# Editing a nanobody against a bacterial OmpA family protein

The binder, a nanobody, covered a surface of a bacterial OmpA family protein where a helix runs beside the exposed edge of a β-strand. Its CDR3 loop paired with that strand, while framework residues rested against the helix and a charged stretch nearby.

Target sequence: MAIKVQGYPGSRVVIDGHTDSVGSKEYNQELSVNRAKAVRDYFLTIENLINFQIEIHGYGESQPIAPNETEEGREKNRRVEIIIVP

Starting nanobody: QVQLVESGGGLVQPGGSLRLSCAASGFIFSITQMYWVRQAPGKGPEWLSHMRLSDGSTKYTDSVKGRFTISRDNAKNTLYLQMNSLKPDDTAVYYCVAILSGGRLRFYWGQGTQVTVSS

Folding the sequences together gives this model.
Amino acid sequence: MAIKVQGYPGSRVVIDGHTDSVGSKEYNQELSVNRAKAVRDYFLTIENLINFQIEIHGYGESQPIAPNETEEGREKNRRVEIIIVP
Amino acid sequence: QVQLVESGGGLVQPGGSLRLSCAASGFIFSITQMYWVRQAPGKGPEWLSHMRLSDGSTKYTDSVKGRFTISRDNAKNTLYLQMNSLKPDDTAVYYCVAILSGGRLRFYWGQGTQVTVSS
């Protein structure tokens, strides 16, 4: 399935990077920013985003959505989320 | 529950070969867009390869074209990367990445597998 960013010109695209808790907080902060940037760069190769406002955030391990004590939880935390804000 | 487990990395000499596997579970594998991505020390992530779901065609970044081959086995829920003619510049952590839709669009990373190419 092709990925499409839906919105009208001027829409804000927020790209939030996250990690699990393995490794230092400093390492994970940098990793989370780099993952978000990689997703932004990917979208730029398949979409014309010239009319979108793109925001990149890395949260390191600080915003888990599942427990880091299990591999199942860590997998959920290793993510980049994309939000379209009209 | 999404799970992505990479394996098959290791130490290999220049010119050698490795096959990476990404065992996937917790989603319908056959309709999920997946990618190989690597991250070398001191560099940003590099999107390496994916298969287009509609027709099975493959895409590769220029640095690996002709040397790496992506494939998938829907019966085993596994994505593969065959890596031939390996070079020191291929040294990196290799990840599989899956894109899932729900209330939000999310890209999930596995834990990664280290590939080291050194004489």

All structures and outcomes here were computed, and none was checked by experiment. Residues are numbered sequentially along each chain, not by an antibody scheme. Each trial was compared with the parent sequence, the best design up to that point.

## Trial 1

L105N/R106L altered the strand-pairing part of CDR3. Leu105 had packed against target Ile82 and hydrogen-bonded with it backbone to backbone, while Arg106 formed a salt bridge with target Glu81.

The variant was predicted to bind far more weakly and was discarded. It could not be placed reliably on the target. Losing a nonpolar contact, a charge pair or both may have unsettled the strand.

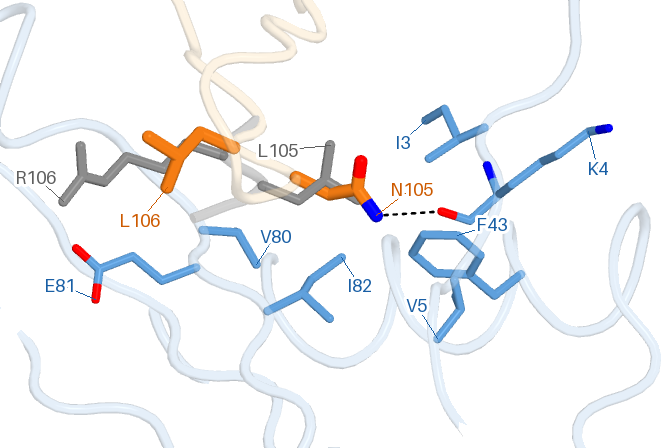
L105N/R106L beside target Phe43, Glu81 and Ile82, with old side chains gray, new ones orange and target residues blue. The close-ups each come from a single predicted structure, whose polar contacts are dashed; some don't hold up in repeat predictions, and the text doesn't count them.

## Trial 2

Q33E/L53V/S101R changed a residue in each CDR. Gln33 and Leu53 had only grazed target Met1, and Ser101 had no lasting contact.

Predicted binding tightened, making this the parent sequence. Glu33 still grazed Met1, Val53 stood clear, and Arg101 brushed target Ile3 and Lys4. Binder Ile99 and Leu105 gained packing on target Tyr42 and Phe43, respectively. A better-seated CDR3 may explain the gain, though no single edit could be credited.

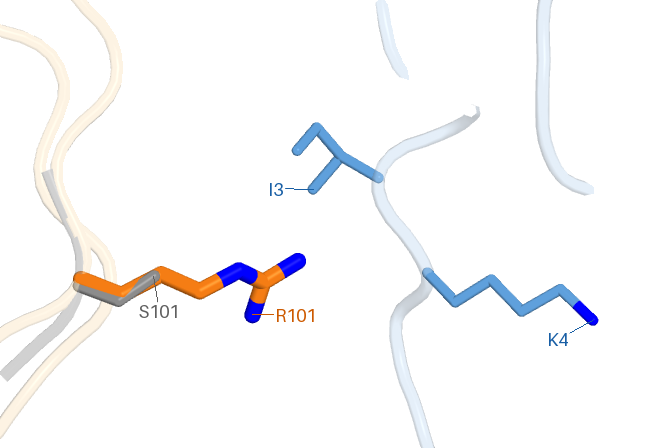
S101R with target Ile3 and Lys4.

## Trial 3

R52Q/R101L/Y108G came next. Arg52 in CDR2 had no stable partner, Arg101 lightly touched target Ile3 and Lys4, and Tyr108 in CDR3 lay against target Lys76 and Arg79.

Much weaker binding was predicted, so the parent sequence stayed. Gln52 hydrogen-bonded to the backbone of target Met1, but Leu101 lost contact and Gly108 only skimmed target Arg78. Binder Gln1 and Val2 also lost packing on target Lys76 and Glu75. Removing the ring at 108 was a plausible cause, since aromatic rings sit well against long basic side chains.

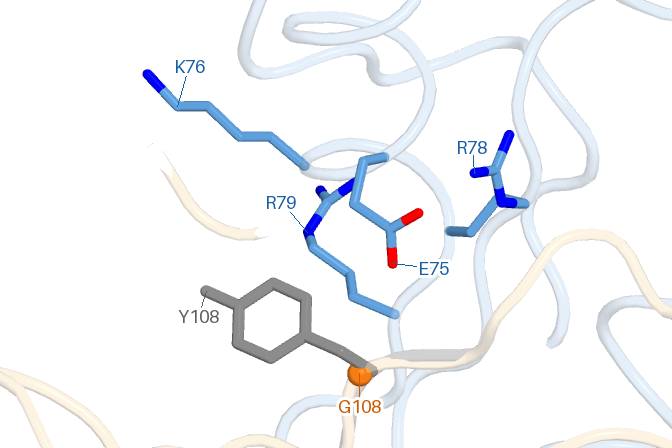
Y108G with target Glu75, Lys76, Arg78 and Arg79.

## Trial 4

F107Y added a hydroxyl to a CDR3 ring. Phe107 had nestled among target Val39, Tyr42, Phe43 and Ile82, with its backbone hydrogen-bonded to target Val80.

This edit alone was predicted to weaken binding greatly and was dropped. No dependable bound arrangement emerged. The largely nonpolar pocket probably offered poor accommodation for a hydroxyl, which takes up room and is costly to bury without a partner.

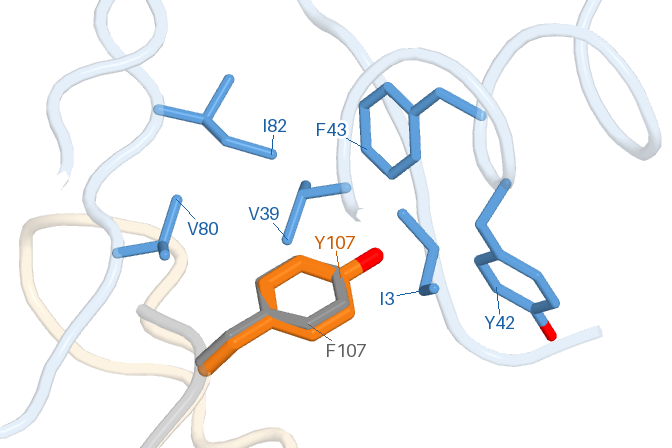
F107Y among target Val39, Tyr42, Phe43 and Ile82.

## Trial 5

I99L moved a side-chain branch in CDR3, where Ile99 had touched target Ile3 and Tyr42.

The design was predicted to bind more tightly and became the parent sequence. Leu99 kept only the Ile3 contact, while binder Glu33 and Pro45 gained packing on target Ala2 and Arg35, respectively. Leucine's shape may have let the surrounding interface settle closer.

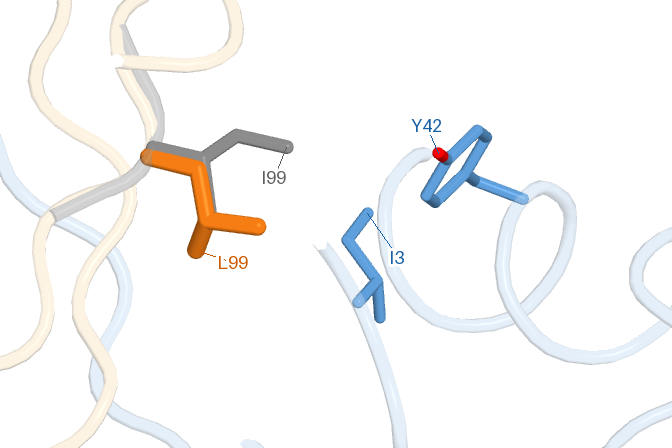
I99L with target Ile3 and Tyr42.

## Trial 6

I28T/R104I paired edits in CDR1 and CDR3. Ile28 had no persistent target contact, and Arg104 formed a salt bridge with target Glu81.

Tighter binding was predicted, and both edits were carried forward. Thr28 stayed off the interface, whereas Ile104 packed against target Glu81 and Ile83. Isoleucine favors β-strands and could cover nonpolar surface here while binder Arg106 still paired with Glu81. That made R104I the likelier contributor, although it was not tested alone.

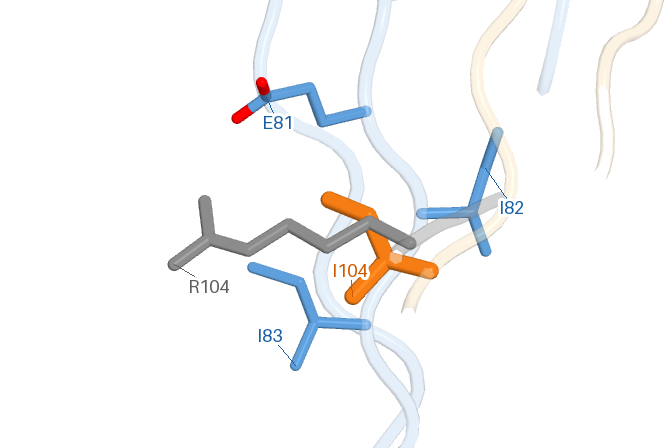
R104I with target Glu81, Ile82 and Ile83.

## Trial 7

R106D/F107M replaced the arginine paired with target Glu81 and the phenylalanine held by target Val39, Tyr42, Phe43 and Ile82.

Predicted binding fell sharply, and neither edit was kept. The complex had no trustworthy geometry. Aspartate would be expected to repel Glu81, and flexible methionine may have filled the pocket less well than a ring.

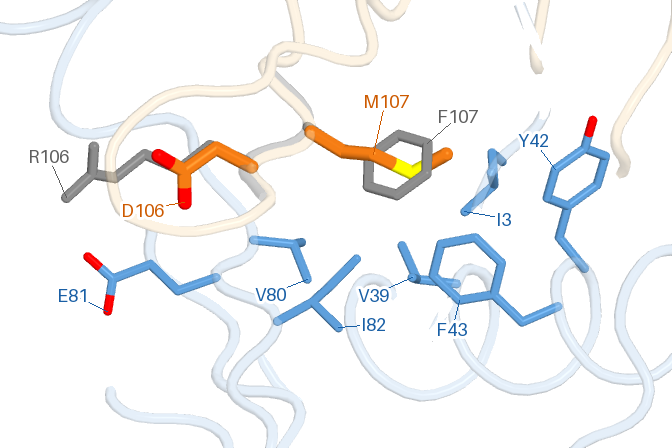
R106D/F107M with target Val39, Tyr42, Phe43, Glu81 and Ile82.

## Trial 8

F29L/R52G/D55G edited CDR1 and CDR2. Of the old residues, only Arg52 reached the target, brushing Ala2.

Predicted binding was about the same, and the parent sequence was retained. None of the new residues held a contact, and binder Arg101 lost a hydrogen bond it had by then formed to the Ala2 backbone. These peripheral contacts appeared to matter little.

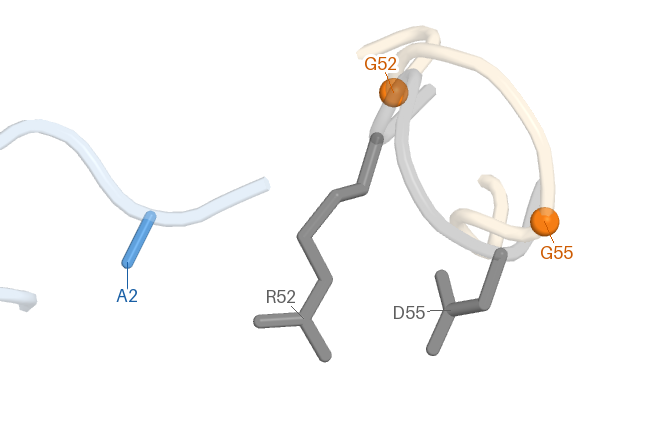
R52G/D55G near target Ala2.

## Trial 9

R101W/L105M enlarged or lengthened CDR3 side chains. Arg101 had hydrogen-bonded to the backbone of target Ala2, and Leu105 had packed and paired with target Ile82.

The variant was predicted to bind more weakly and was set aside. Trp101 found no stable partner. Met105 kept the Ile82 interactions and also reached target Ile3 and Phe43. Broader contact thus did not ensure a gain, and either edit could have been responsible for the loss.

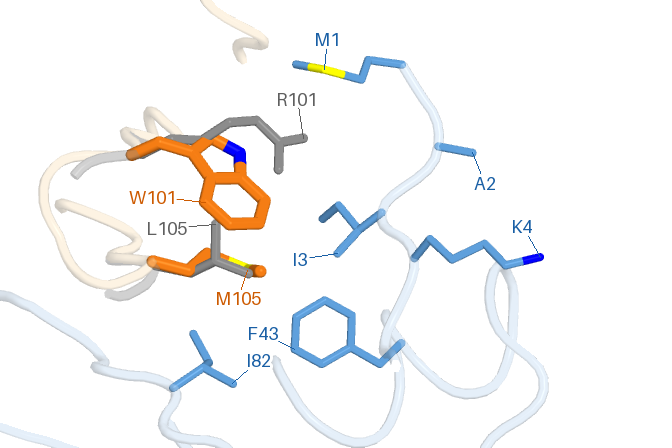
R101W/L105M with target Ala2, Ile3, Phe43 and Ile82.

## Trial 10

R52G was tried alone, removing the CDR2 side chain that grazed target Ala2.

Binding was predicted to be essentially unchanged, so the parent sequence stood. Gly52 made no lasting contact, suggesting that the arginine contributed little directly.

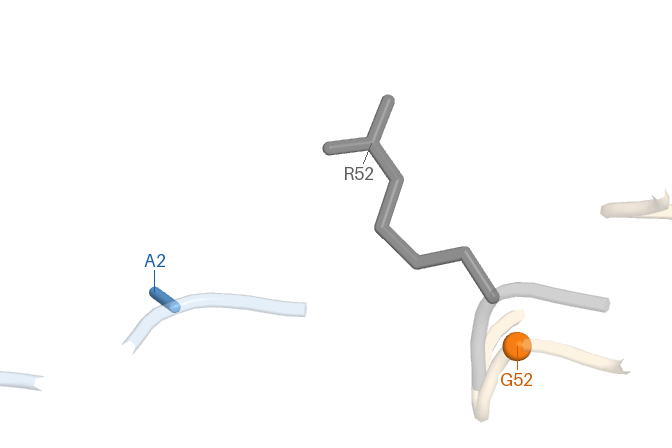
R52G near target Ala2.

## Trial 11

R101E/I104T/L105T reworked CDR3. Arg101 had bonded to the backbone of target Ala2, Ile104 had covered target Glu81 and Ile83, and Leu105 had lain against target Ile82.

The prediction was for far weaker binding, and the edits were rejected. No reliable complex was obtained. Threonine suits strands but offers less nonpolar surface, which may have loosened the packing, though the charge reversal at 101 could also have contributed.

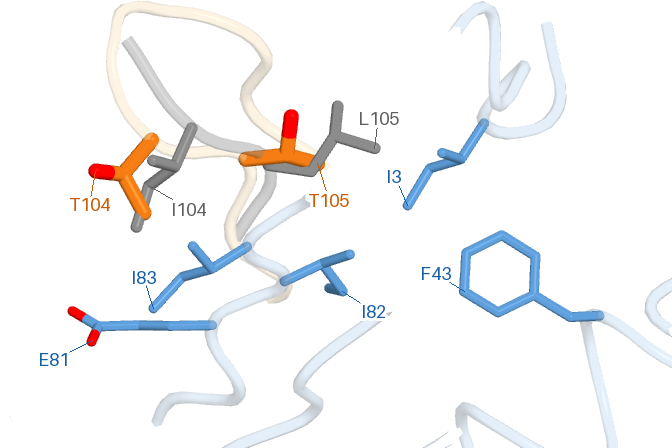
I104T/L105T with target Phe43, Glu81, Ile82 and Ile83.

## Trial 12

D55G removed a CDR2 side chain that had no regular contact with the target.

It was predicted to bind more weakly and was not adopted. Gly55 also stayed clear, yet binder Pro45 and Ile104 lost packing on target Arg35 and Ile83, respectively. Local contacts did not explain this, and the same edit had carried no evident cost among those of trial 8.

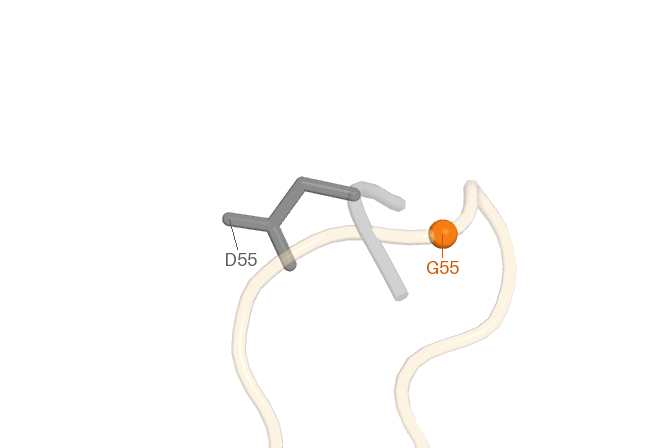
D55G, with no target residue close enough to be drawn.

## Trial 13

H50N/R106N introduced asparagines into CDR2 and CDR3. His50 had just reached target Tyr42. Arg106 had formed its salt bridge with target Glu81, despite lying near the like-charged target Arg79.

A large drop in predicted binding left the parent sequence in place. Asn50 lost contact, and Asn106 touched Glu81 without a charge pair. Together with trials 1 and 7, this suggested that attraction to Glu81 outweighed repulsion from Arg79, although position 106 was never changed alone.

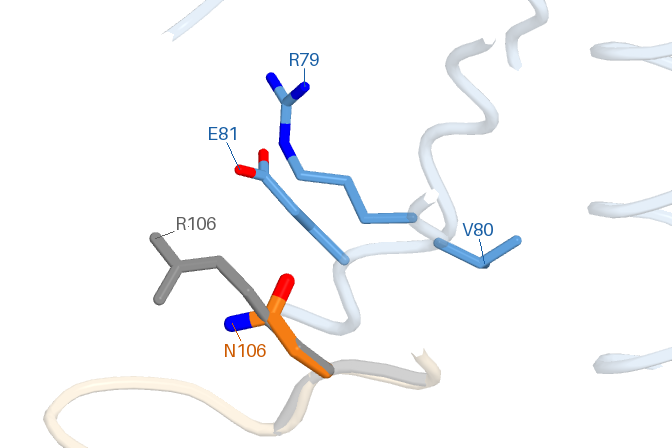
R106N with target Arg79, Val80 and Glu81.

## Trial 14

Y35I/L105I/F107Y touched both the helix and strand contacts. Tyr35 in CDR1 had packed and hydrogen-bonded with target Tyr42, Leu105 had adjoined target Ile82, and Phe107 had occupied the pocket between them.

This combination was predicted to bind much more weakly and was abandoned. Ile35 touched Tyr42 without a hydrogen bond, Ile105 preserved the Ile82 contacts, and Tyr107 remained in the pocket. Framework Trp47 shifted from target Ala38 and Val39 toward Thr45. Given trial 4, F107Y might account for much of the loss.

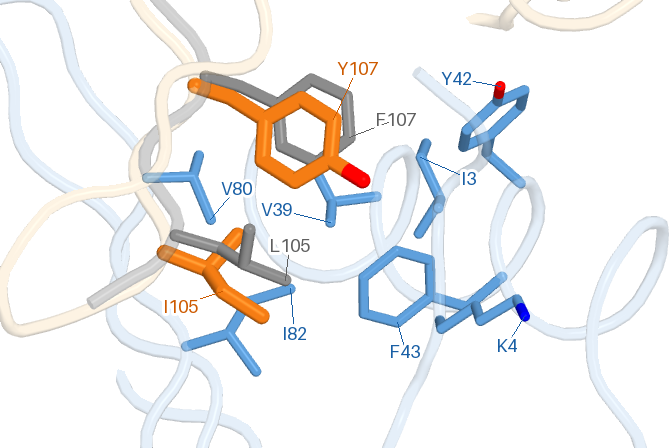
L105I/F107Y with target Val39, Tyr42, Phe43 and Ile82.

## Trial 15

S30G/R52G/D55G placed glycines in CDR1 and CDR2. Ser30 and Asp55 had stood clear of the target, while Arg52 skimmed target Ala2.

Little changed in predicted binding, and the parent sequence remained. Gly52 brushed target Met1, and binder Arg101 again lost its bond to Ala2. As in trial 8, D55G showed no clear penalty alongside R52G, for reasons the contacts did not reveal.

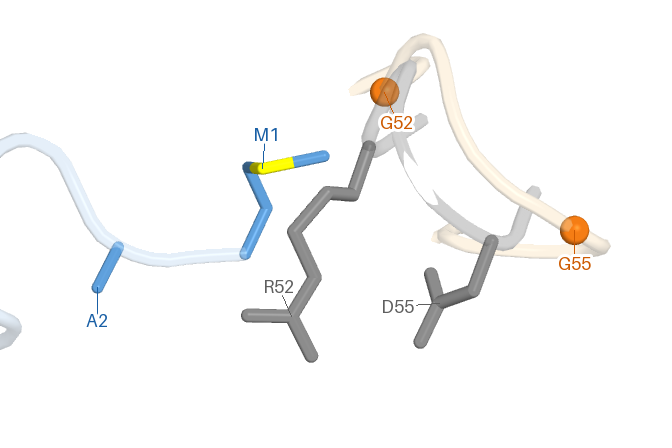
R52G/D55G near target Met1 and Ala2.

## Trial 16

Y35L/L99Y exchanged aromatic and aliphatic side chains. Tyr35 had hydrogen-bonded and packed with target Tyr42, and Leu99 had rested on target Ile3.

Weaker binding was predicted, so the edits were not kept. Both new residues retained that packing, but Leu35 could not hydrogen-bond, and binder His50 bonded to Tyr42 instead. Binder Trp47 slid from target Ala38 toward Asp41 and Thr45. A similar shift in trial 14 suggested that Tyr35 helped hold the framework in position on the helix.

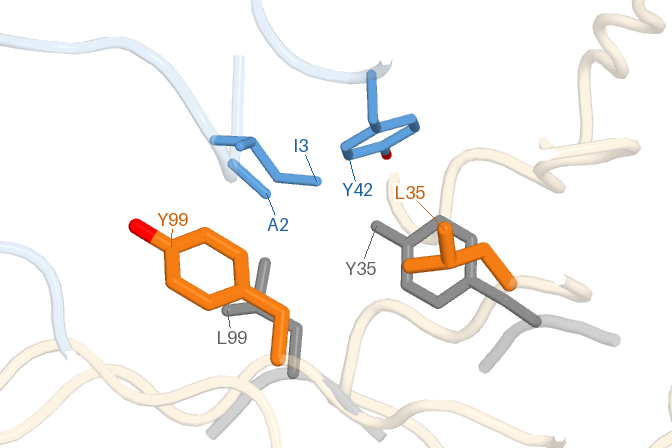
Y35L/L99Y with target Ala2, Ile3 and Tyr42.

## The final design

The best design came from trial 6 and carried I28T/Q33E/L53V/I99L/S101R/R104I. It was predicted to bind far more tightly than the starting nanobody, with a confidently modelled interface.

Final nanobody: QVQLVESGGGLVQPGGSLRLSCAASGFTFSITEMYWVRQAPGKGPEWLSHMRVSDGSTKYTDSVKGRFTISRDNAKNTLYLQMNSLKPDDTAVYYCVALLRGGILRFYWGQGTQVTVSS

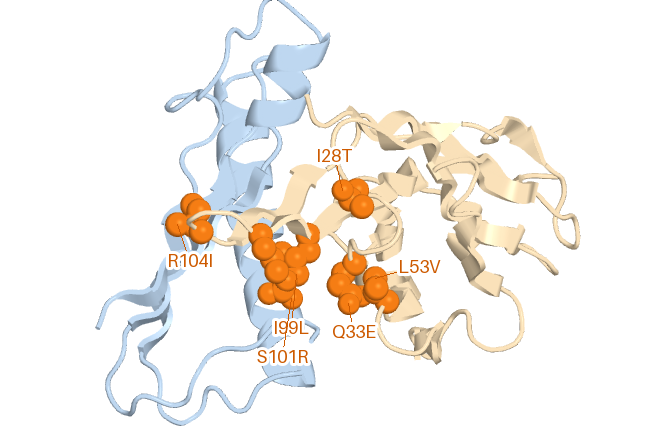
The final complex, with the target pale blue, the binder pale orange and side chains that differ from the start as orange spheres.

## What this target wants

The predictions favored a CDR3 strand paired with the backbone of target Val80 and Ile82, with binder Phe107 filling the pocket formed by target Val39, Tyr42, Phe43 and Ile82. Leucine at binder position 99 suited target Ile3. Combined edits pointed, less directly, to isoleucine at 104 over target Ile83, leucine at 105 against Ile82, arginine at 106 opposite Glu81, and an aromatic ring at 108 against Lys76 and Arg79.

On the helix, the favored designs kept binder Tyr35 hydrogen-bonded to target Tyr42. Framework Pro45, Trp47 and Trp109 also packed there, but were never varied.

The predictions argued most clearly against a hydroxyl on the ring at 107. They also disfavored variants that lost the positive charge at 106, made 105 polar or stripped the side chain from 108. Trimming peripheral CDR1 and CDR2 side chains to glycine offered no predicted gain.